# Substitutions in a minibinder designed against ribosomal silencing factor RsfS

Target sequence, RsfS from a Clostridiaceae bacterium: MDNENKNLSAFVNILEEKKAKDIRIIDISELTTIAHYFVIASGTSVTHIKSLADHLVDKLSENDIKPLRVEGYNSARWILLDYGDIVVHIFHEEDRDYYSLERLWQDGKFVESAKTSGNIDA

Starting sequence of the 65-residue binder: QYKILDQIKYGPRESSDDDDEEELLYQLFLLRDENGNIYLRVIIMRLNDDGSYSLYENFMIKIAR

Modelled complex:
Amino acid sequence: MDNENKNLSAFVNILEEKKAKDIRIIDISELTTIAHYFVIASGTSVTHIKSLADHLVDKLSENDIKPLRVEGYNSARWILLDYGDIVVHIFHEEDRDYYSLERLWQDGKFVESAKTSGNIDA
Amino acid sequence: QYKILDQIKYGPRESSDDDDEEELLYQLFLLRDENGNIYLRVIIMRLNDDGSYSLYENFMIKIAR
Repeated sequence: MDNENKNLSAFVNILEEKKAKDIRIIDISELTTIAHYFVIASGTSVTHIKSLADHLVDKLSENDIKPLRVEGYNSARWILLDYGDIVVHIFHEEDRDYYSLERLWQDGKFVESAKTSGNIDA
Repeated sequence: QYKILDQIKYGPRESSDDDDEEELLYQLFLLRDENGNIYLRVIIMRLNDDGSYSLYENFMIKIAR
């Protein structure tokens, strides 16, 4: 408990050092056993989001804390850093850039129309 | 209603601390509802020995307004 809280504080402090926006910690331990916390943060640009991820990885590695997996780094619209019990999500704050439903409906329409066949529950 | 804004798909979690873990496919969706609330949907499927998938985890959390 105390060690996990110190780890969470380190994640938040590191993200704040690079001016991450809307940092939020969500306890998911009652929802799943794969992780305990999601740490959610936003960046203002592709460059900012990449720098948040880079800084996080660099600073945590100073304490021998390394991610199991990093996804989405190249596009930097949504970067996932899997640290096991803590999973970090960094996404672009500009809703207008991500709210183009025309593009999502063209490519991701199948997810909503197939929700009763074992896809996402709404 | 939920609209899909983006998705991340990956797996298996090869460097997890559970080496006897079968193959887990992670599908994460960034969603928006009619009021503009933003959610993260996490779907995890297990690849069975016969090549079929079964649901392992399915949950959703609100992450932004």

The site on RsfS centred on strand residues, including Ile26, Phe38, Leu68, Arg69, Glu71, Trp78, Leu80, Asp82 and Phe91. It extended to the loop residues from Ile28 to Ala35, to Gly84, and to Tyr98 and Tyr99 in a helix. All structures and outcomes were computed, and none was measured experimentally.

Each design was made from the reference, the best sequence up to that point, and compared with it. The first reference was the starting binder, which could not be placed reliably on the target.

## Leu5Tyr/Leu30Phe/Arg32Gln

Aromatic rings replaced Leu5 in the binder's first strand and Leu30 in its second, while nearby Arg32 lost its charge. None of the original residues had an assignable target contact. The design was expected to be a weaker binder. Its placement remained uncertain, so contacts offered no explanation.

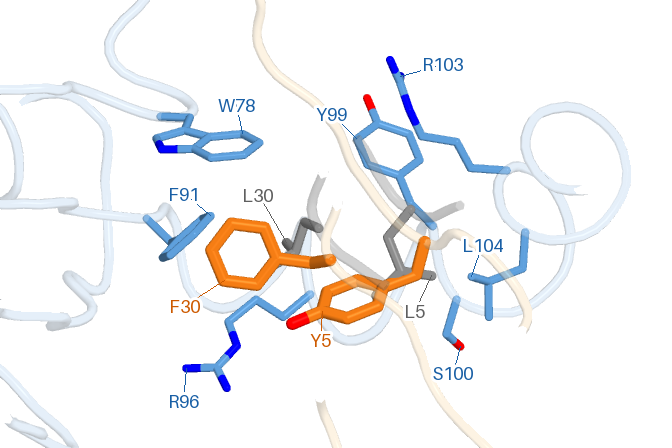
Leu5Tyr and Leu30Phe with target Trp78, Phe91 and Tyr99; in the close-ups, old side chains are gray, new ones orange and target residues blue. In every panel, a dashed line is a polar contact in that particular model; the text goes by what most predictions agree on, which may be fewer bonds.

## Leu31Pro/Arg41Asn/Glu57Phe

These substitutions fell in the second, third and fourth strands, at positions with no established partners. The predicted effect was negative, and no dependable binding mode emerged. Proline lacks the backbone NH used in strand pairing and may have disturbed the sheet, although it was not tested alone.

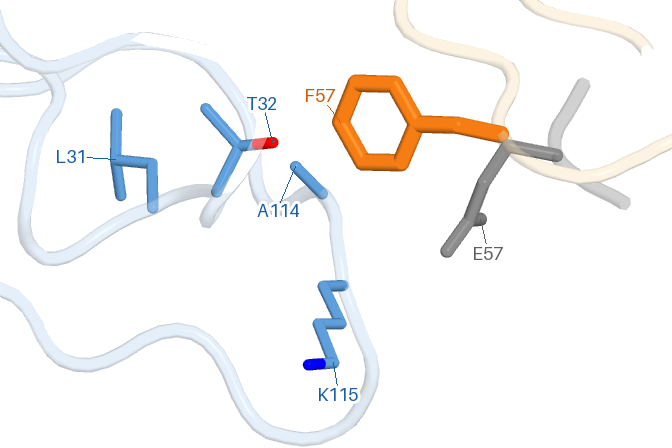
Glu57Phe with target Leu31 and Thr32, the old binder overlaid on the new pose.

## Asp6Glu/Tyr10Glu/Arg32Gln

In the first strand, Asp6 was lengthened and Tyr10 exchanged its ring for a carboxylate; Arg32 again became glutamine. Their original contacts were unknown. Weaker binding was predicted, with the orientation still unresolved. The binder became more acidic, which may have been unfavourable at a site containing Glu71 and Asp82.

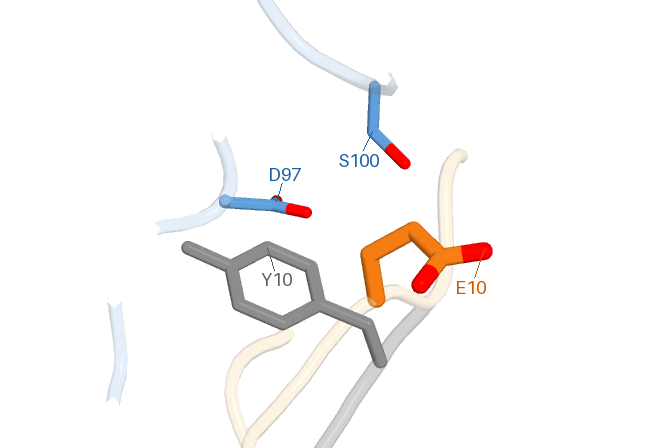
Tyr10Glu with target Asp97 and Ser100, the old binder overlaid on the new pose.

## Val42Ala/Ile61Met

Val42 in the third strand was shortened and Ile61 in the fourth became a flexible methionine. Neither had a defined partner. The pair had a negative predicted effect and left the complex ill-defined. Both substitutions removed β-branched residues, which generally favour strands, but the cause could not be established.

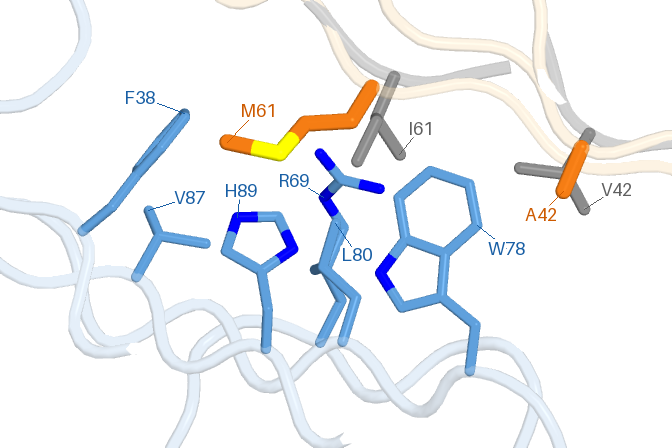
Ile61Met and Val42Ala with target Phe38, Trp78 and Leu80, the old binder overlaid on the new pose.

## Tyr10Phe/Asn58Ile/Ile63Leu

This design removed the hydroxyl of Tyr10 and altered Asn58 and Ile63 in the fourth strand, all without known contacts. It was expected to bind more weakly than the reference. The added hydrophobicity did not settle the binder on the target, and no individual substitution could be blamed.

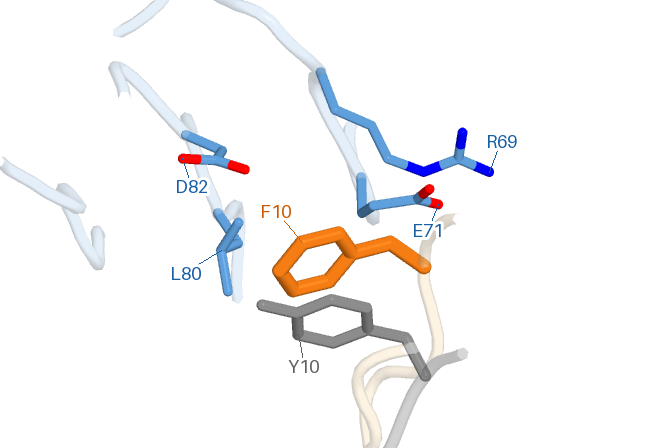
Tyr10Phe with target Arg69, Glu71, Leu80 and Asp82.

## Ile4Trp/Arg32Lys/Ile63Tyr

Large aromatics replaced Ile4 and Ile63 in the first and fourth strands, and lysine preserved the charge at position 32. No partners had been identified for the old side chains. The computed effect was negative. The model again lacked a trustworthy interface from which to infer why.

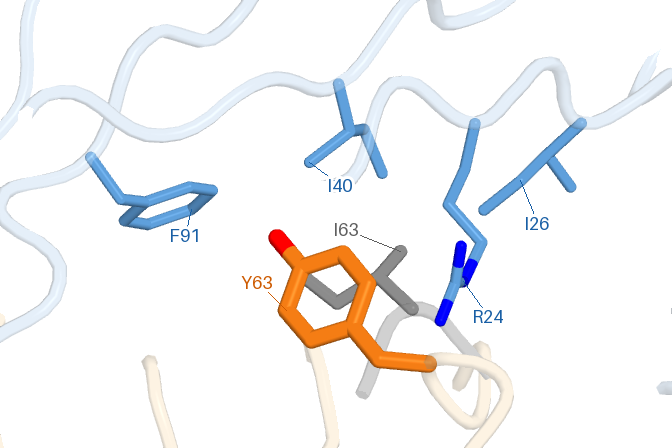
Ile63Tyr with target Arg24, Ile26, Ile40 and Phe91.

## Arg32Leu/Tyr56Leu

Leucine replaced both Arg32 in the second strand and Tyr56 in the fourth, whose contacts were undetermined. Predicted binding was essentially unchanged, and the reference was retained. Leu32 only grazed target Ser100 and Leu56 made no persistent contact, suggesting that neither buried much target surface.

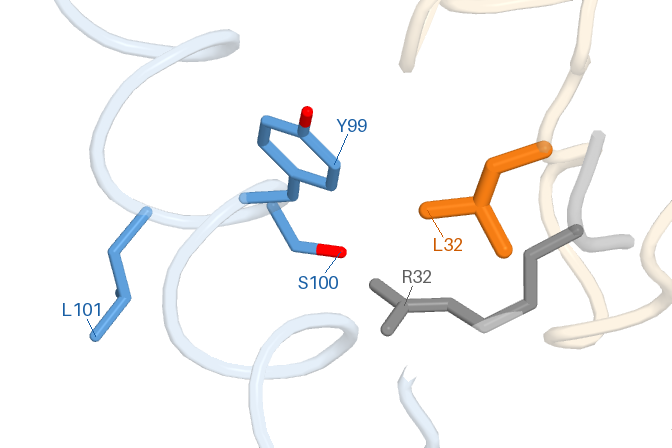
Arg32Leu with target Tyr99, Ser100 and Leu101.

## Leu5Asn/Pro12Asp/Glu14Ala

All of these substitutions lay in the first strand, where Leu5, Pro12 and Glu14 had no assigned partners. A weaker binder was expected. Its position on RsfS stayed uncertain; asparagine and aspartate are poor strand formers, which may have contributed.

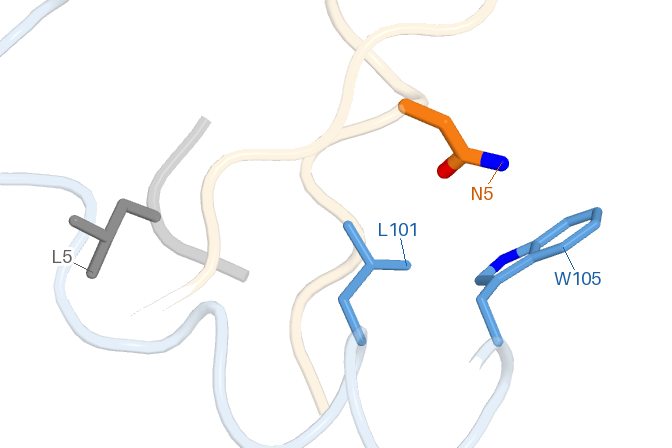
Leu5Asn with target Leu101 and Trp105, the old binder overlaid on the new pose.

## Leu40Tyr/Arg41Asp/Ile63Trp

Leu40 in the third strand and Ile63 in the fourth were enlarged to aromatics, and the charge of Arg41 was reversed. The original residues had no resolved interactions with RsfS. The predicted effect was negative. Without a credible complex, the effects of bulk and charge could not be separated.

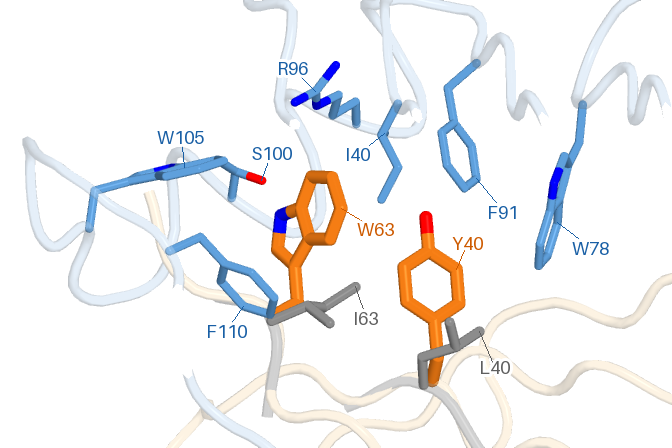
Ile63Trp and Leu40Tyr with target Ile40, Trp78 and Phe91, the old binder overlaid on the new pose.

## Ile4Lys/Ile8Ser/Leu31Phe

Polar residues replaced Ile4 and Ile8 in the first strand, and Leu31 in the second became aromatic. None had a known target contact. This design was expected to be a weaker binder and was not placed reliably. Losing the isoleucines may have cost both strand stability and hydrophobic surface.

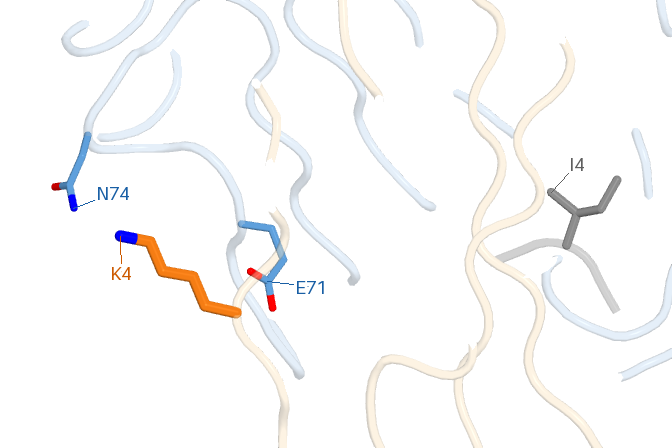
Ile4Lys with target Glu71 and Asn74, the old binder overlaid on the new pose.

## Glu14Ala/Arg41Val/Ile61Leu

The charges of Glu14 and Arg41 were removed, and Ile61 was exchanged for its isomer, again without established contacts to lose. The predicted effect was neutral. The binding mode remained undefined, and the starting sequence stayed the reference.

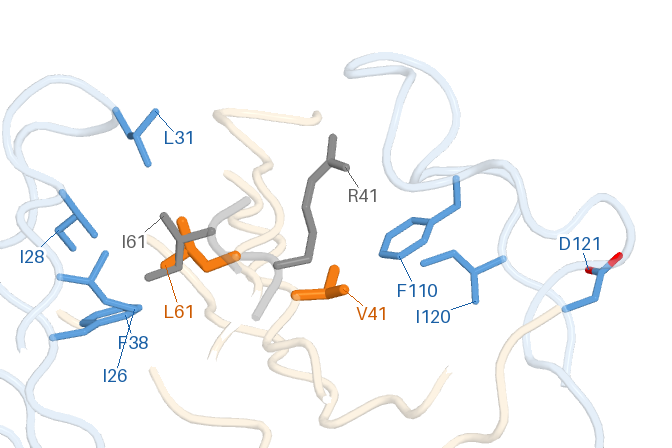
Ile61Leu and Arg41Val with target Ile26, Ile28, Leu31 and Phe38.

## Gly11Glu/Pro12Arg/Lys62Val

Gly11 and Pro12 in the first strand became charged residues, and Lys62 in the fourth became valine. None had an identifiable partner beforehand. The design was expected to be a stronger binder and became the reference.

The binder now adopted a defined pose. Arg12 formed a salt bridge with target Asp82 and lay against Leu68, while Glu11 and Val62 lightly contacted target Arg69 and Ile26, respectively. Charge pairing plausibly anchored the strand, consistent with the poorer prediction for the design carrying Asp12. Removing glycine and proline may also have regularised the backbone, so the gain could not be assigned to arginine alone.

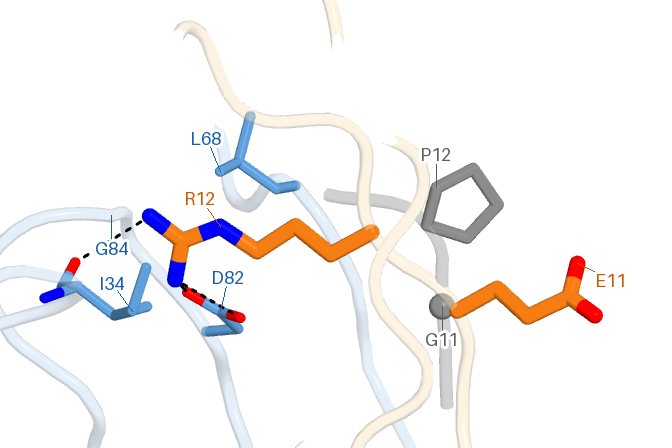
Pro12Arg and Gly11Glu with target Ile34, Leu68, Asp82 and Gly84, the old binder overlaid on the new pose.

## Tyr2Phe/Lys3Asp/Gln27Pro

Tyr2, in the binder's N-terminal loop, had brushed target Ala122. Lys3 in the first strand and Gln27 in the second had no lasting target contacts. The predicted effect of replacing them was strongly negative, and the defined pose was lost. Since little direct contact had been at stake, damage to the binder's fold seemed likely, perhaps from proline within a strand.

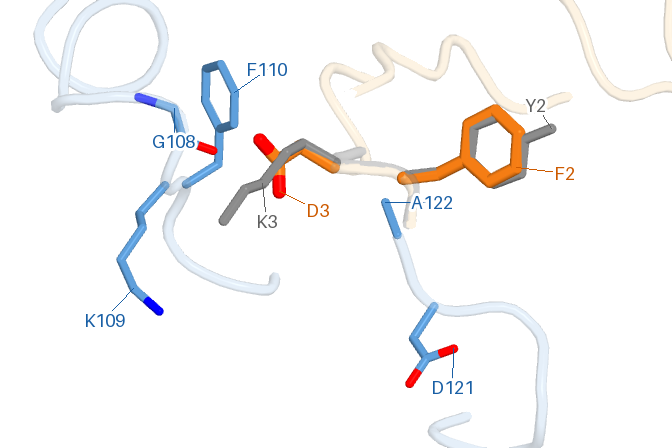
Lys3Asp and Tyr2Phe with target Lys109, Phe110 and Ala122, the variant overlaid on the earlier design's pose.

## Ile4Val/Tyr26Leu/Arg41Lys

Ile4, Tyr26 and Arg41, in the first, second and third strands, were each made smaller. Only Tyr26 had reached the target, making slight contact with Ile34. A much stronger binder was predicted, and all three substitutions were carried forward.

Leu26 likewise only skimmed target Ile34, and Val4 and Lys41 made no stable contact, but the pose shifted. Binder Arg12 gained packing against target Ile34 and a hydrogen bond to the Gly84 backbone, while binder Glu57 gained a hydrogen bond to the target Thr33 backbone. The smaller residue at position 26 may have let the binder settle closer to this loop, though no design isolated that effect.

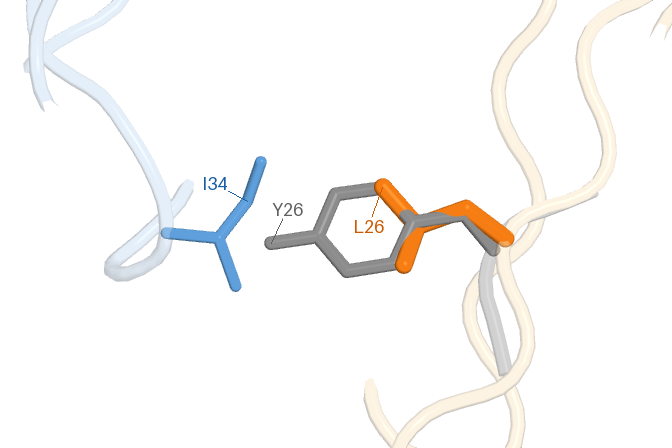
Tyr26Leu with target Ile34.

## Ile8Leu/Glu57Arg

Ile8 in the first strand had rested on target Glu71, Trp78 and Leu80. Glu57 in the fourth had packed against and hydrogen-bonded to target Thr32 and Thr33, including the Thr33 backbone. This design was expected to be a weaker binder, and the reference was kept.

Leu8 retained the same partners, whereas Arg57 lost the hydrogen bonds and only grazed target Leu31 and Thr32. The pose shifted, adding packing of binder Arg12 on target Asp82 and of binder Leu26 on target Ile34, without making up the loss. Position 57 was the likelier cause, because a carboxylate can accept hydrogen bonds from threonine hydroxyls and backbone amides, and the arginine side chain cannot.

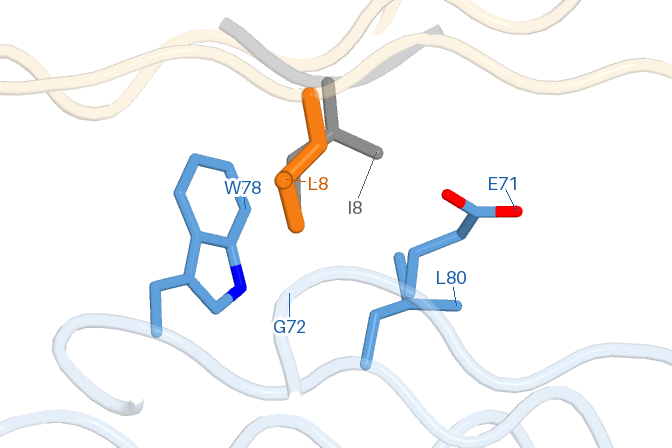
Ile8Leu with target Glu71, Gly72, Trp78 and Leu80.

## Asn58Gln/Arg65Gln

Glutamine replaced Asn58 in the fourth strand and Arg65 at the C-terminus, neither of which had consistently touched RsfS. The predicted effect was positive, and the design became the reference. The pose moved, but neither glutamine formed a persistent contact. The benefit was presumably indirect, possibly reflecting glutamine's greater strand propensity compared with asparagine.

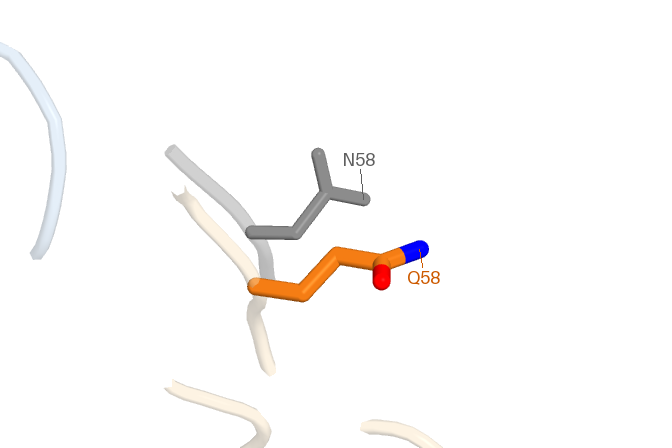
Asn58Gln, with no target residue near enough to be drawn.

## Final design and interface requirements

The best design combined Gly11Glu/Pro12Arg/Lys62Val, Ile4Val/Tyr26Leu/Arg41Lys and Asn58Gln/Arg65Gln. It had a confidently modelled interface and was expected to be a much stronger binder than the starting sequence.

Final sequence: QYKVLDQIKYERRESSDDDDEEELLLQLFLLRDENGNIYLKVIIMRLNDDGSYSLYEQFMIVIAQ

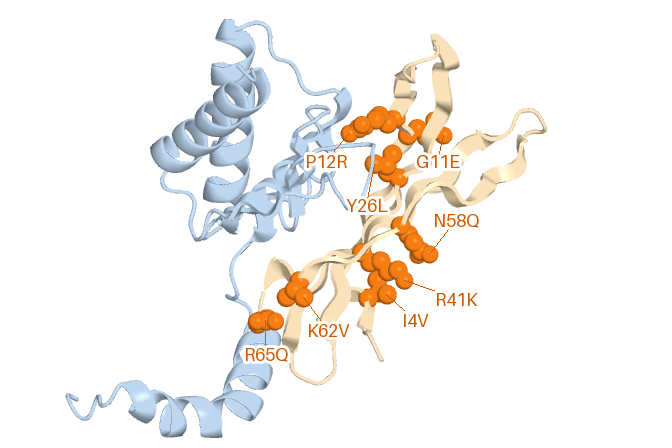
The final complex, with the target pale blue, the binder pale orange and side chains that differ from the start as orange spheres.

The predictions favoured a hydrophobic sheet face with polar anchors at its margins. Binder Ile8, Leu28, Leu30 and Leu40 surrounded target Trp78, and binder Leu40, Val42, Phe59 and Ile61 covered target Phe38. Binder Ile44 met target Ile34, while binder Leu30 and Ile63 met target Phe91. These positions were mostly aliphatic, and designs that introduced aromatics at 30, 40 or 63 were predicted to be weaker, although always alongside other substitutions and before a pose was established.

At the margins, the models favoured arginine at binder position 12, paired with target Asp82 and bonded to the Ile34 and Gly84 backbones. They also favoured an acceptor such as glutamate at position 57, facing target Thr32 and Thr33. Binder Tyr10 and Tyr56 added hydrogen bonds to target Asp82 and Thr33, respectively, and the backbones of binder Glu11 and Ile63 bonded to target Arg69 and Arg24. With the caveat that no substitution was tested singly, the predictions favoured leucine over tyrosine at position 26 and argued against proline within the strands, an acid at position 12 and arginine at position 57.